# Side-chain swaps in a minibinder against the ADRM1 Pru domain

The starting design is a 63-residue minibinder that lays its second and fourth helices across strands and loops of the Pru domain of human ADRM1, a proteasomal ubiquitin receptor. Every structure and outcome here is computed, and none is measured.

Target sequence: ASNKYLVEFRAGKMSLKGTTVTPDKRKGLVYIQQTDDSLIHFCWKDRTSGNVEDDLIIFPDDCEFKRVPQCPSGRVYVLKFKAGSKRLFFWMQEPKTDQDEEHCRKVNEYLNNP

Starting binder: QTFLEKAEEAVKKYFPEDEQEEALRFLISMLYEFFDGEEIENASASTIEAFAGFFKQYYNLNQ

Folding the sequences together gives this model.
Amino acid sequence: ASNKYLVEFRAGKMSLKGTTVTPDKRKGLVYIQQTDDSLIHFCWKDRTSGNVEDDLIIFPDDCEFKRVPQCPSGRVYVLKFKAGSKRLFFWMQEPKTDQDEEHCRKVNEYLNNP
Amino acid sequence: QTFLEKAEEAVKKYFPEDEQEEALRFLISMLYEFFDGEEIENASASTIEAFAGFFKQYYNLNQ
């Protein structure tokens, strides 16, 4: 059906409210979904509860998803919006690291070339 | 107080001495990604400390 995820991977998110980091150890899922109106959604949900907490409509050239340099183990990524100051940080939670770069590539592909 | 001095103070607060150099490099990298470069010099100490706290959490979870 129309609810299949175009890309998905397990990742936690940074919980920043204003200037305060709130501890967030939850098991999360990043996914991209195209809805029936053809809009592309970048989403994060809590894998334990199933609650979708982030659901962002993304248009081509809105943002870039990239690995943060100098990261110990290399597993922190940022969704960076080009026309503003919005930045969302994630860390990969997949058991193996060997697909992290491919997941990142697919995120950029689907967000910018749907 | 410069951006670098604020970052160093934040790292000293959260990390033992033998981890501080690695932590500082990553903290600076996160801050450069969060700010548009030019704005990083205007980052408040409290904002920089928040990112150091996030990194400490990440570090503990990925050991």

On binder helix 2, Phe26 lies against the target's Val68 to Pro72 loop, while Met30 and Phe34 meet target Phe89. Binder Glu33 forms salt bridges with target Lys66 and Lys80, and binder Asp36 with target Arg87. On helix 4, Phe51, Phe54 and Tyr58 cover a hydrophobic patch that includes target Met14, Val21 and Trp91. Each variant is made from and compared with the reference, the best design so far.

## F51W and N62Q

Swapping in F51W and N62Q weakens predicted binding. Binder Phe51 rests on target Met14 and Phe89, while binder Asn62 only grazes the target. The variant has no reliable pose, so crowding by the larger tryptophan is just a possibility.

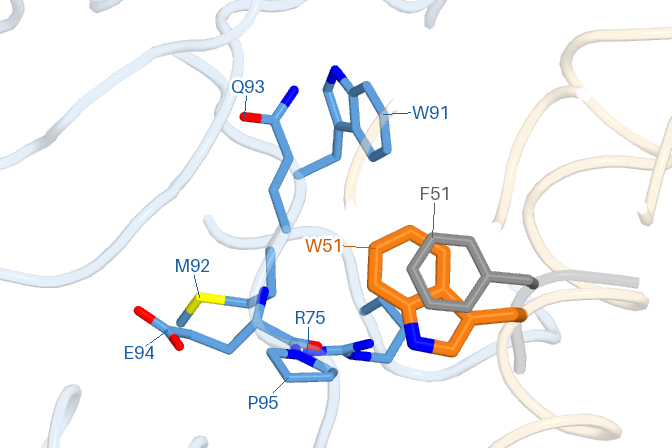
F51W with the earlier binder overlaid on the new pose, showing the old side chain in gray, the new in orange, and target residues including Arg75, Trp91 and Met92 in blue. Throughout, dashed lines are the polar contacts of just the one model drawn; the discussion ignores those that don't recur across predictions.

## F54M and Q57E

The variant with F54M and Q57E scores below the reference. Binder Phe54 originally touches target Met14, Val21 and Trp91, and binder Gln57 hydrogen-bonds to the backbone of target Asp24. The model cannot place the variant confidently, leaving the cause open.

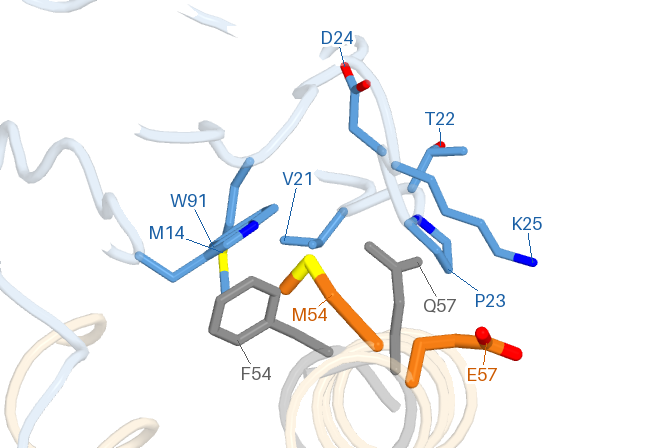
F54M and Q57E beside target Met14, Val21, Pro23, Asp24 and Trp91.

## F34M, A50S and F54A

With F34M, A50S and F54A, predicted binding is far stronger, and this variant becomes the reference. Binder Met34 keeps target Arg87 and Phe89 but leaves Leu16. The hydroxyl of binder Ser50 adds a hydrogen bond to the backbone of target Val21, and binder Ala54 retains only Val21 of its former partners. Elsewhere, binder Thr47 gains a hydrogen bond to target Thr19. Less bulk may let helix 4 settle against this loop, though no swap is tested alone.

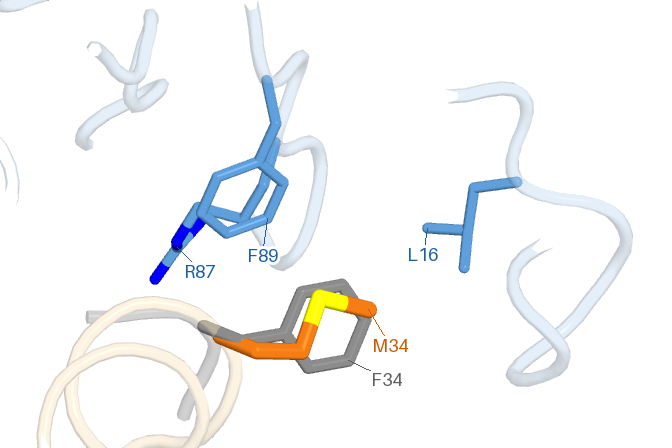
F34M beside target Leu16, Arg87 and Phe89.

## M34W and F51L

Together, M34W and F51L are expected to hurt. Binder Trp34 reaches further, to target Ser15, Leu16 and Val21, and binder Leu51 touches Val21 as the phenylalanine does. However, binder Thr47 loses target Thr19, and binder Glu33 loses its packing against target Lys66. The larger ring may gain contact at its neighbours' expense.

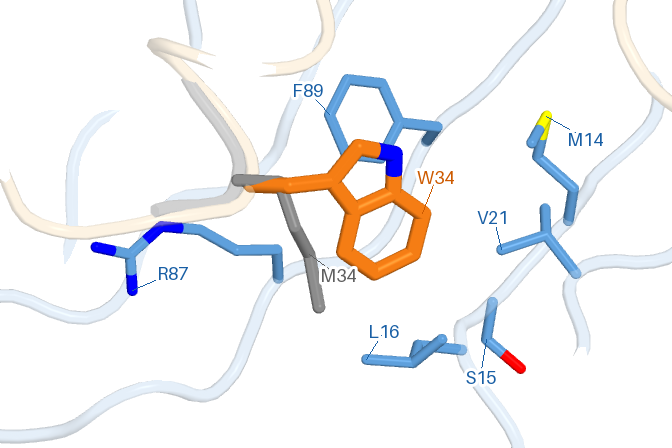
M34W among target Ser15, Leu16, Val21, Arg87 and Phe89.

## F26Y and Y59V

A variant carrying F26Y and Y59V is far less likely to bind, by the model. In the reference, binder Phe26 fits among target Val68, Cys71, Pro72 and Val76, and binder Tyr59 also touches Pro72. No dependable pose emerges. An awkwardly buried hydroxyl at 26 or the missing ring at 59 could be responsible.

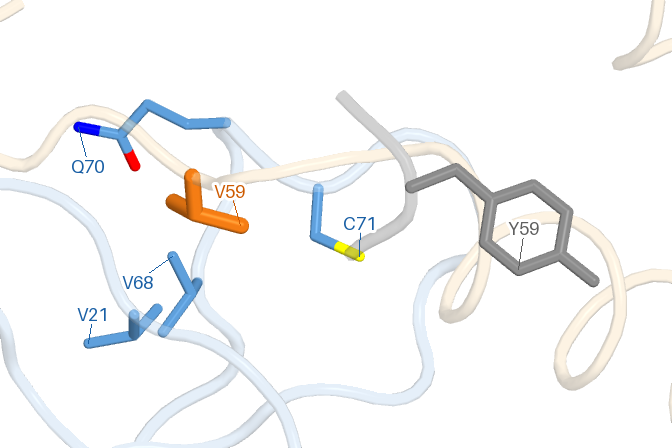
Y59V with the earlier binder overlaid on the new pose, near target Val21, Val68, Gln70 and Cys71.

## F26A and Y58I

The pair F26A and Y58I scores far above the reference and is carried forward. Binder Ala26 keeps only target Cys71. Binder Ile58 touches target Met14, Gly74 and Trp91, where the reference tyrosine meets only Trp91. Binder Glu22 also gains a hydrogen bond to target Ser73. Smaller side chains plausibly accommodate this target loop better, but the credit belongs to the pair.

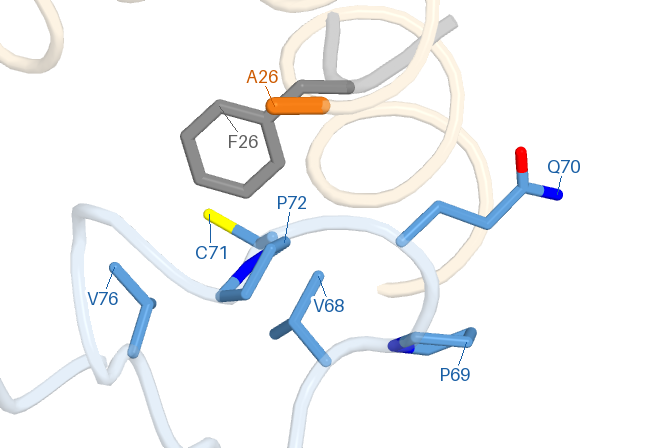
F26A facing target Val68, Cys71, Pro72 and Val76.

## R25L and S29L

R25L with S29L is predicted to be strongly deleterious. In the reference, binder Arg25 lies along target Gln70, and binder Ser29 hydrogen-bonds to the backbone of target Pro69. Leucine may be too bulky at 29 or too greasy at 25, but the pose is too uncertain to tell.

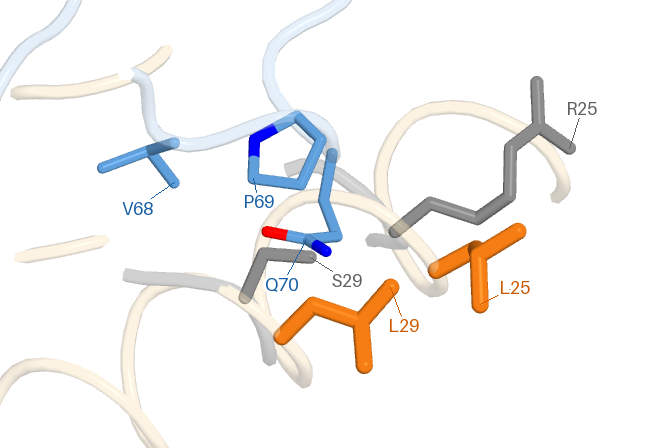
S29L and R25L beside target Val68, Pro69 and Gln70.

## A43V, F55Y and N62Q

The combination of A43V, F55Y and N62Q is predicted to be neutral, so the reference stands. Binder position 43 has no steady target contact either way. Binder Tyr55 gives up target Cys71 for Val76 and a backbone hydrogen bond at Gly74. Binder Gln62 bonds to the target backbone at Gly74 and Met92 instead of Ser73 and Gly74. These new contacts bring no net gain.

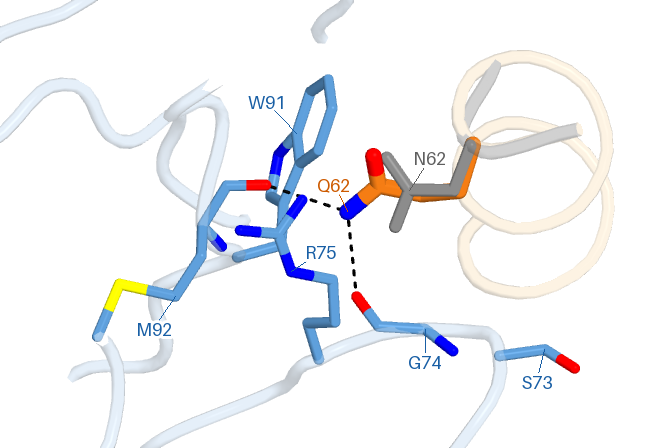
N62Q near target Ser73, Gly74, Trp91 and Met92.

## E33Q and F55H

After the swaps E33Q and F55H, predicted binding is much weaker. Neutral glutamine cannot reproduce the salt bridges from binder Glu33 to target Lys66 and Lys80, and histidine puts a more polar ring where binder Phe55 meets target Cys71. Either could matter, and the model offers no trustworthy placement.

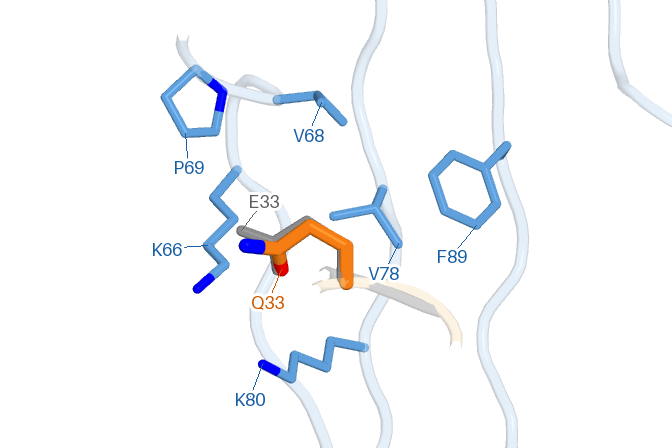
E33Q among target Lys66, Val78, Lys80 and Phe89.

## M34Q, T47V and F55Y

With M34Q, T47V and F55Y, the variant scores about level with the reference and is not kept. Binder Gln34 retains target Leu16, Arg87 and Phe89. Binder Val47 touches target Thr19 without threonine's hydrogen bond, while binder Tyr55 adds one to the backbone of target Gly74. Gains and losses may cancel.

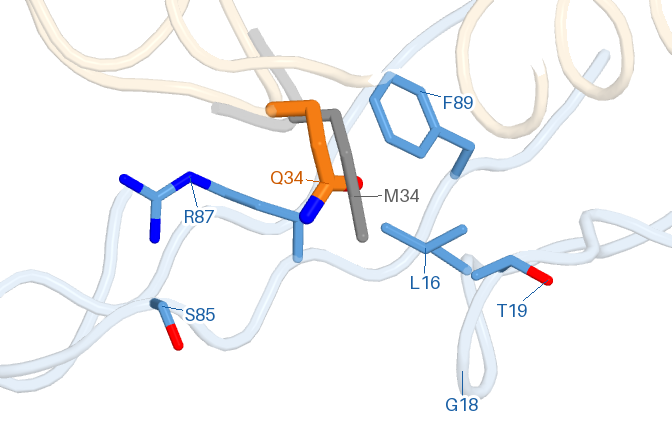
M34Q beside target Leu16, Thr19, Arg87 and Phe89.

## D36Q and I58S

Introducing D36Q and I58S is expected to hurt greatly. The first removes the charge that pairs with target Arg87, and the second removes hydrophobic cover from target Met14 and Trp91. Both are plausible costs, although the variant has no firm pose to inspect.

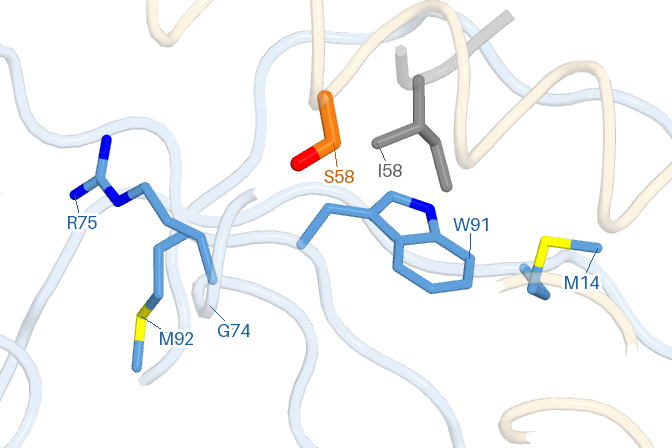
I58S near target Met14, Gly74 and Trp91.

## R25K and F51Y

R25K and F51Y make the design less likely to bind, by the model. Binder Lys25 only brushes target Gln70, against which the arginine rests. Binder Tyr51 hydrogen-bonds to the backbone of target Thr19 but leaves target Met14, Leu16 and Phe89. This suggests that a polar bond is a poor exchange for hydrophobic burial here.

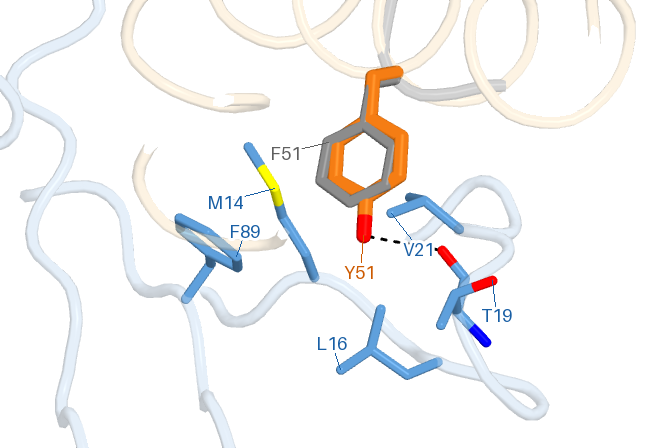
F51Y among target Met14, Leu16, Thr19, Val21 and Phe89.

## S29A, Q57I and N62Q

The set S29A, Q57I and N62Q is predicted to be slightly beneficial and gives the new reference. Binder Ala29 stays on target Pro69 without serine's hydrogen bond. Binder Ile57 loses the bond to target Asp24 but lies against target Pro23 and Lys25. The longer binder Gln62 reaches target Trp91 and hydrogen-bonds to target Arg75 and the backbone of Gly74 and Met92. The added packing and bonds may just outweigh those lost.

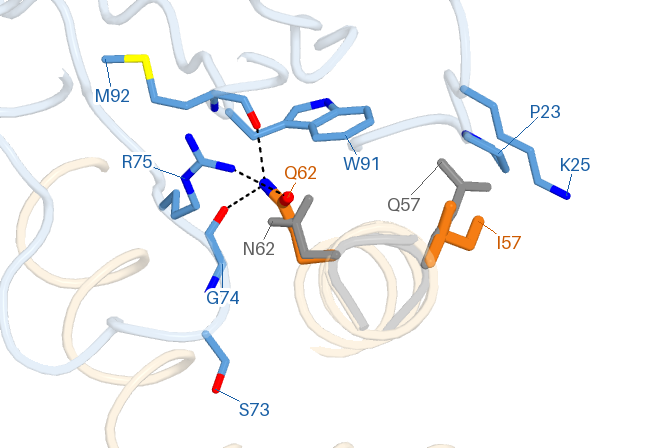
N62Q and Q57I with target Pro23, Lys25, Gly74, Arg75, Trp91 and Met92.

## T47V and F55Y

Adding T47V and F55Y makes predicted binding slightly stronger, and both are kept. Binder Val47 stays against target Thr19, without the hydrogen bond. Binder Tyr55 keeps target Cys71, adds Val76 and bonds to the backbone of Gly74, a good use of a hydroxyl beside an exposed loop. The same pair is neutral alongside M34Q, but the reference differs too, so that swap cannot be singled out.

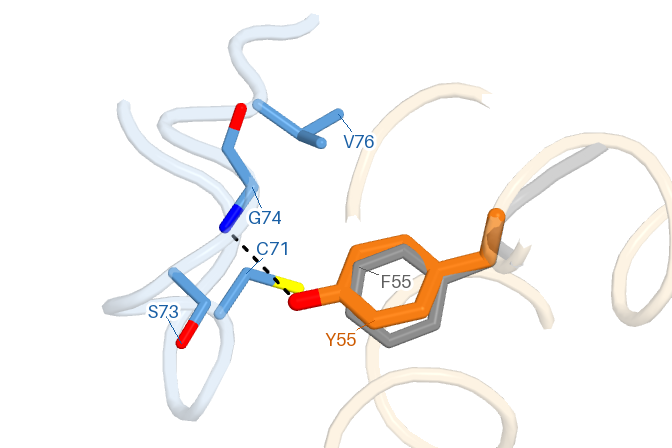
F55Y beside target Cys71, Ser73, Gly74 and Val76.

## S50L and I57W

The S50L and I57W variant scores far below the reference. Binder Ser50 sits against target Thr20 and Val21, and leucine cannot supply its side-chain hydrogen bond. Tryptophan adds bulk where binder Ile57 meets target Pro23 and Lys25. Crowding is a reasonable guess, with no reliable pose to confirm it.

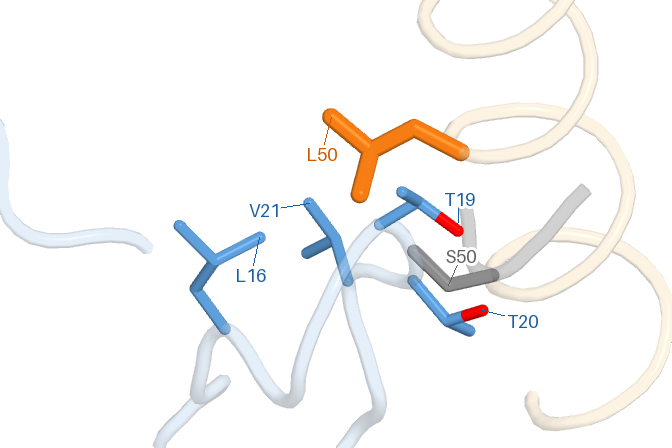
S50L near target Leu16, Thr19, Thr20 and Val21.

## M34Q and Y59R

Combining M34Q with Y59R is predicted to be highly deleterious. In the reference, binder Met34 touches target Leu16, Thr19, Arg87 and Phe89, and binder Tyr59 touches target Ser73. The new placement is uncertain. Because an earlier variant tolerates M34Q, suspicion falls more on the loss of Tyr59.

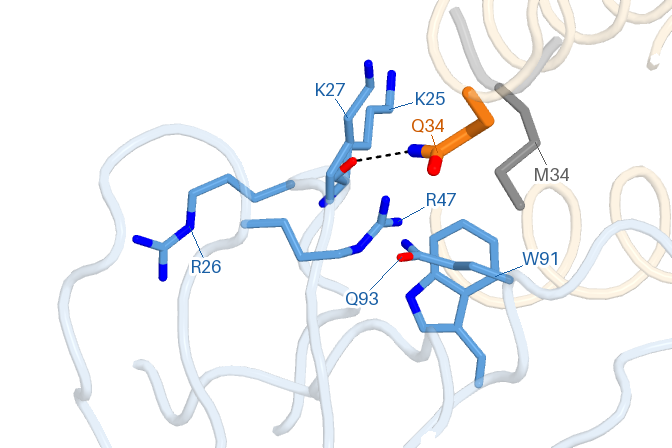
M34Q with the earlier binder overlaid on the new pose, near target Lys25, Arg26, Lys27 and Trp91.

## S50T and Y59V

With S50T and Y59V, predicted binding is far weaker. Threonine keeps a hydroxyl but adds a methyl group where binder Ser50 meets target Val21, and valine removes the ring beside target Ser73. The model finds no convincing pose. Every variant replacing binder Tyr59 fares badly, always with a second swap, and its modest target contact does not explain why.

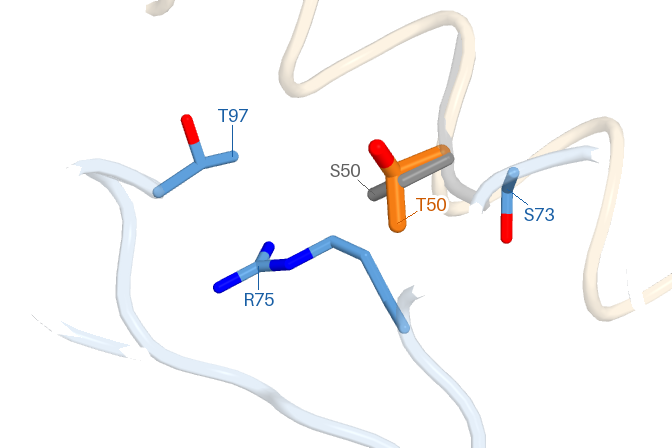
S50T with the earlier binder overlaid on the new pose, near target Ser73, Arg75 and Thr97.

## The final design and what the target favors

The best design is the reference reached with T47V and F55Y. It also carries F26A, S29A, F34M, A50S, F54A, Q57I, Y58I and N62Q, scores far above the start, and has a confidently predicted interface.

Final binder: QTFLEKAEEAVKKYFPEDEQEEALRALIAMLYEMFDGEEIENASASVIESFAGAYKIIYNLQQ

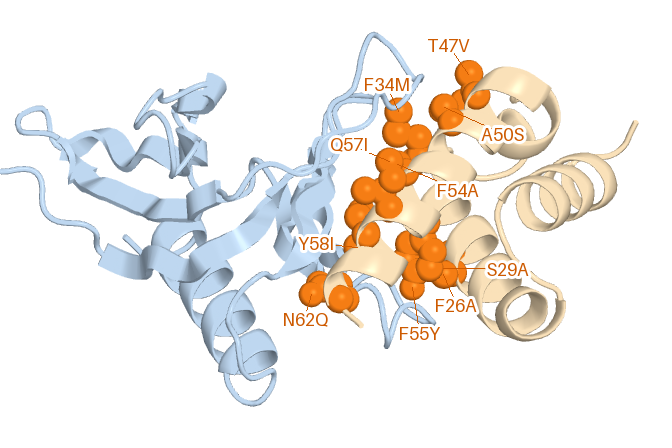
The final complex, with the target pale blue, the binder pale orange and side chains that differ from the start as orange spheres.

The predictions favor a hydrophobic centre, with binder Met30, Met34, Phe51 and Ile58 covering target Met14, Leu16, Val21, Phe89 and Trp91. Beside it, they favor acidic side chains at binder positions 33 and 36, facing target Lys66, Lys80 and Arg87. Small residues suit the places where the binder meets target loops: alanine at 26 and 54, alanine or serine at 29, and serine at 50. Binder Tyr55 and Gln62 hydrogen-bond to the target backbone and accompany only slight gains.

Since the swaps come in groups, advice on single positions remains an inference. The predictions disfavor neutralizing the binder's interface acids, replacing Phe51 or Tyr59, enlarging 29 or 50, putting serine at 58, and placing tryptophan at 34 or 57. Both large predicted gains come from variants that replace aromatic rings with smaller side chains, suggesting that this surface rewards fit more than bulk.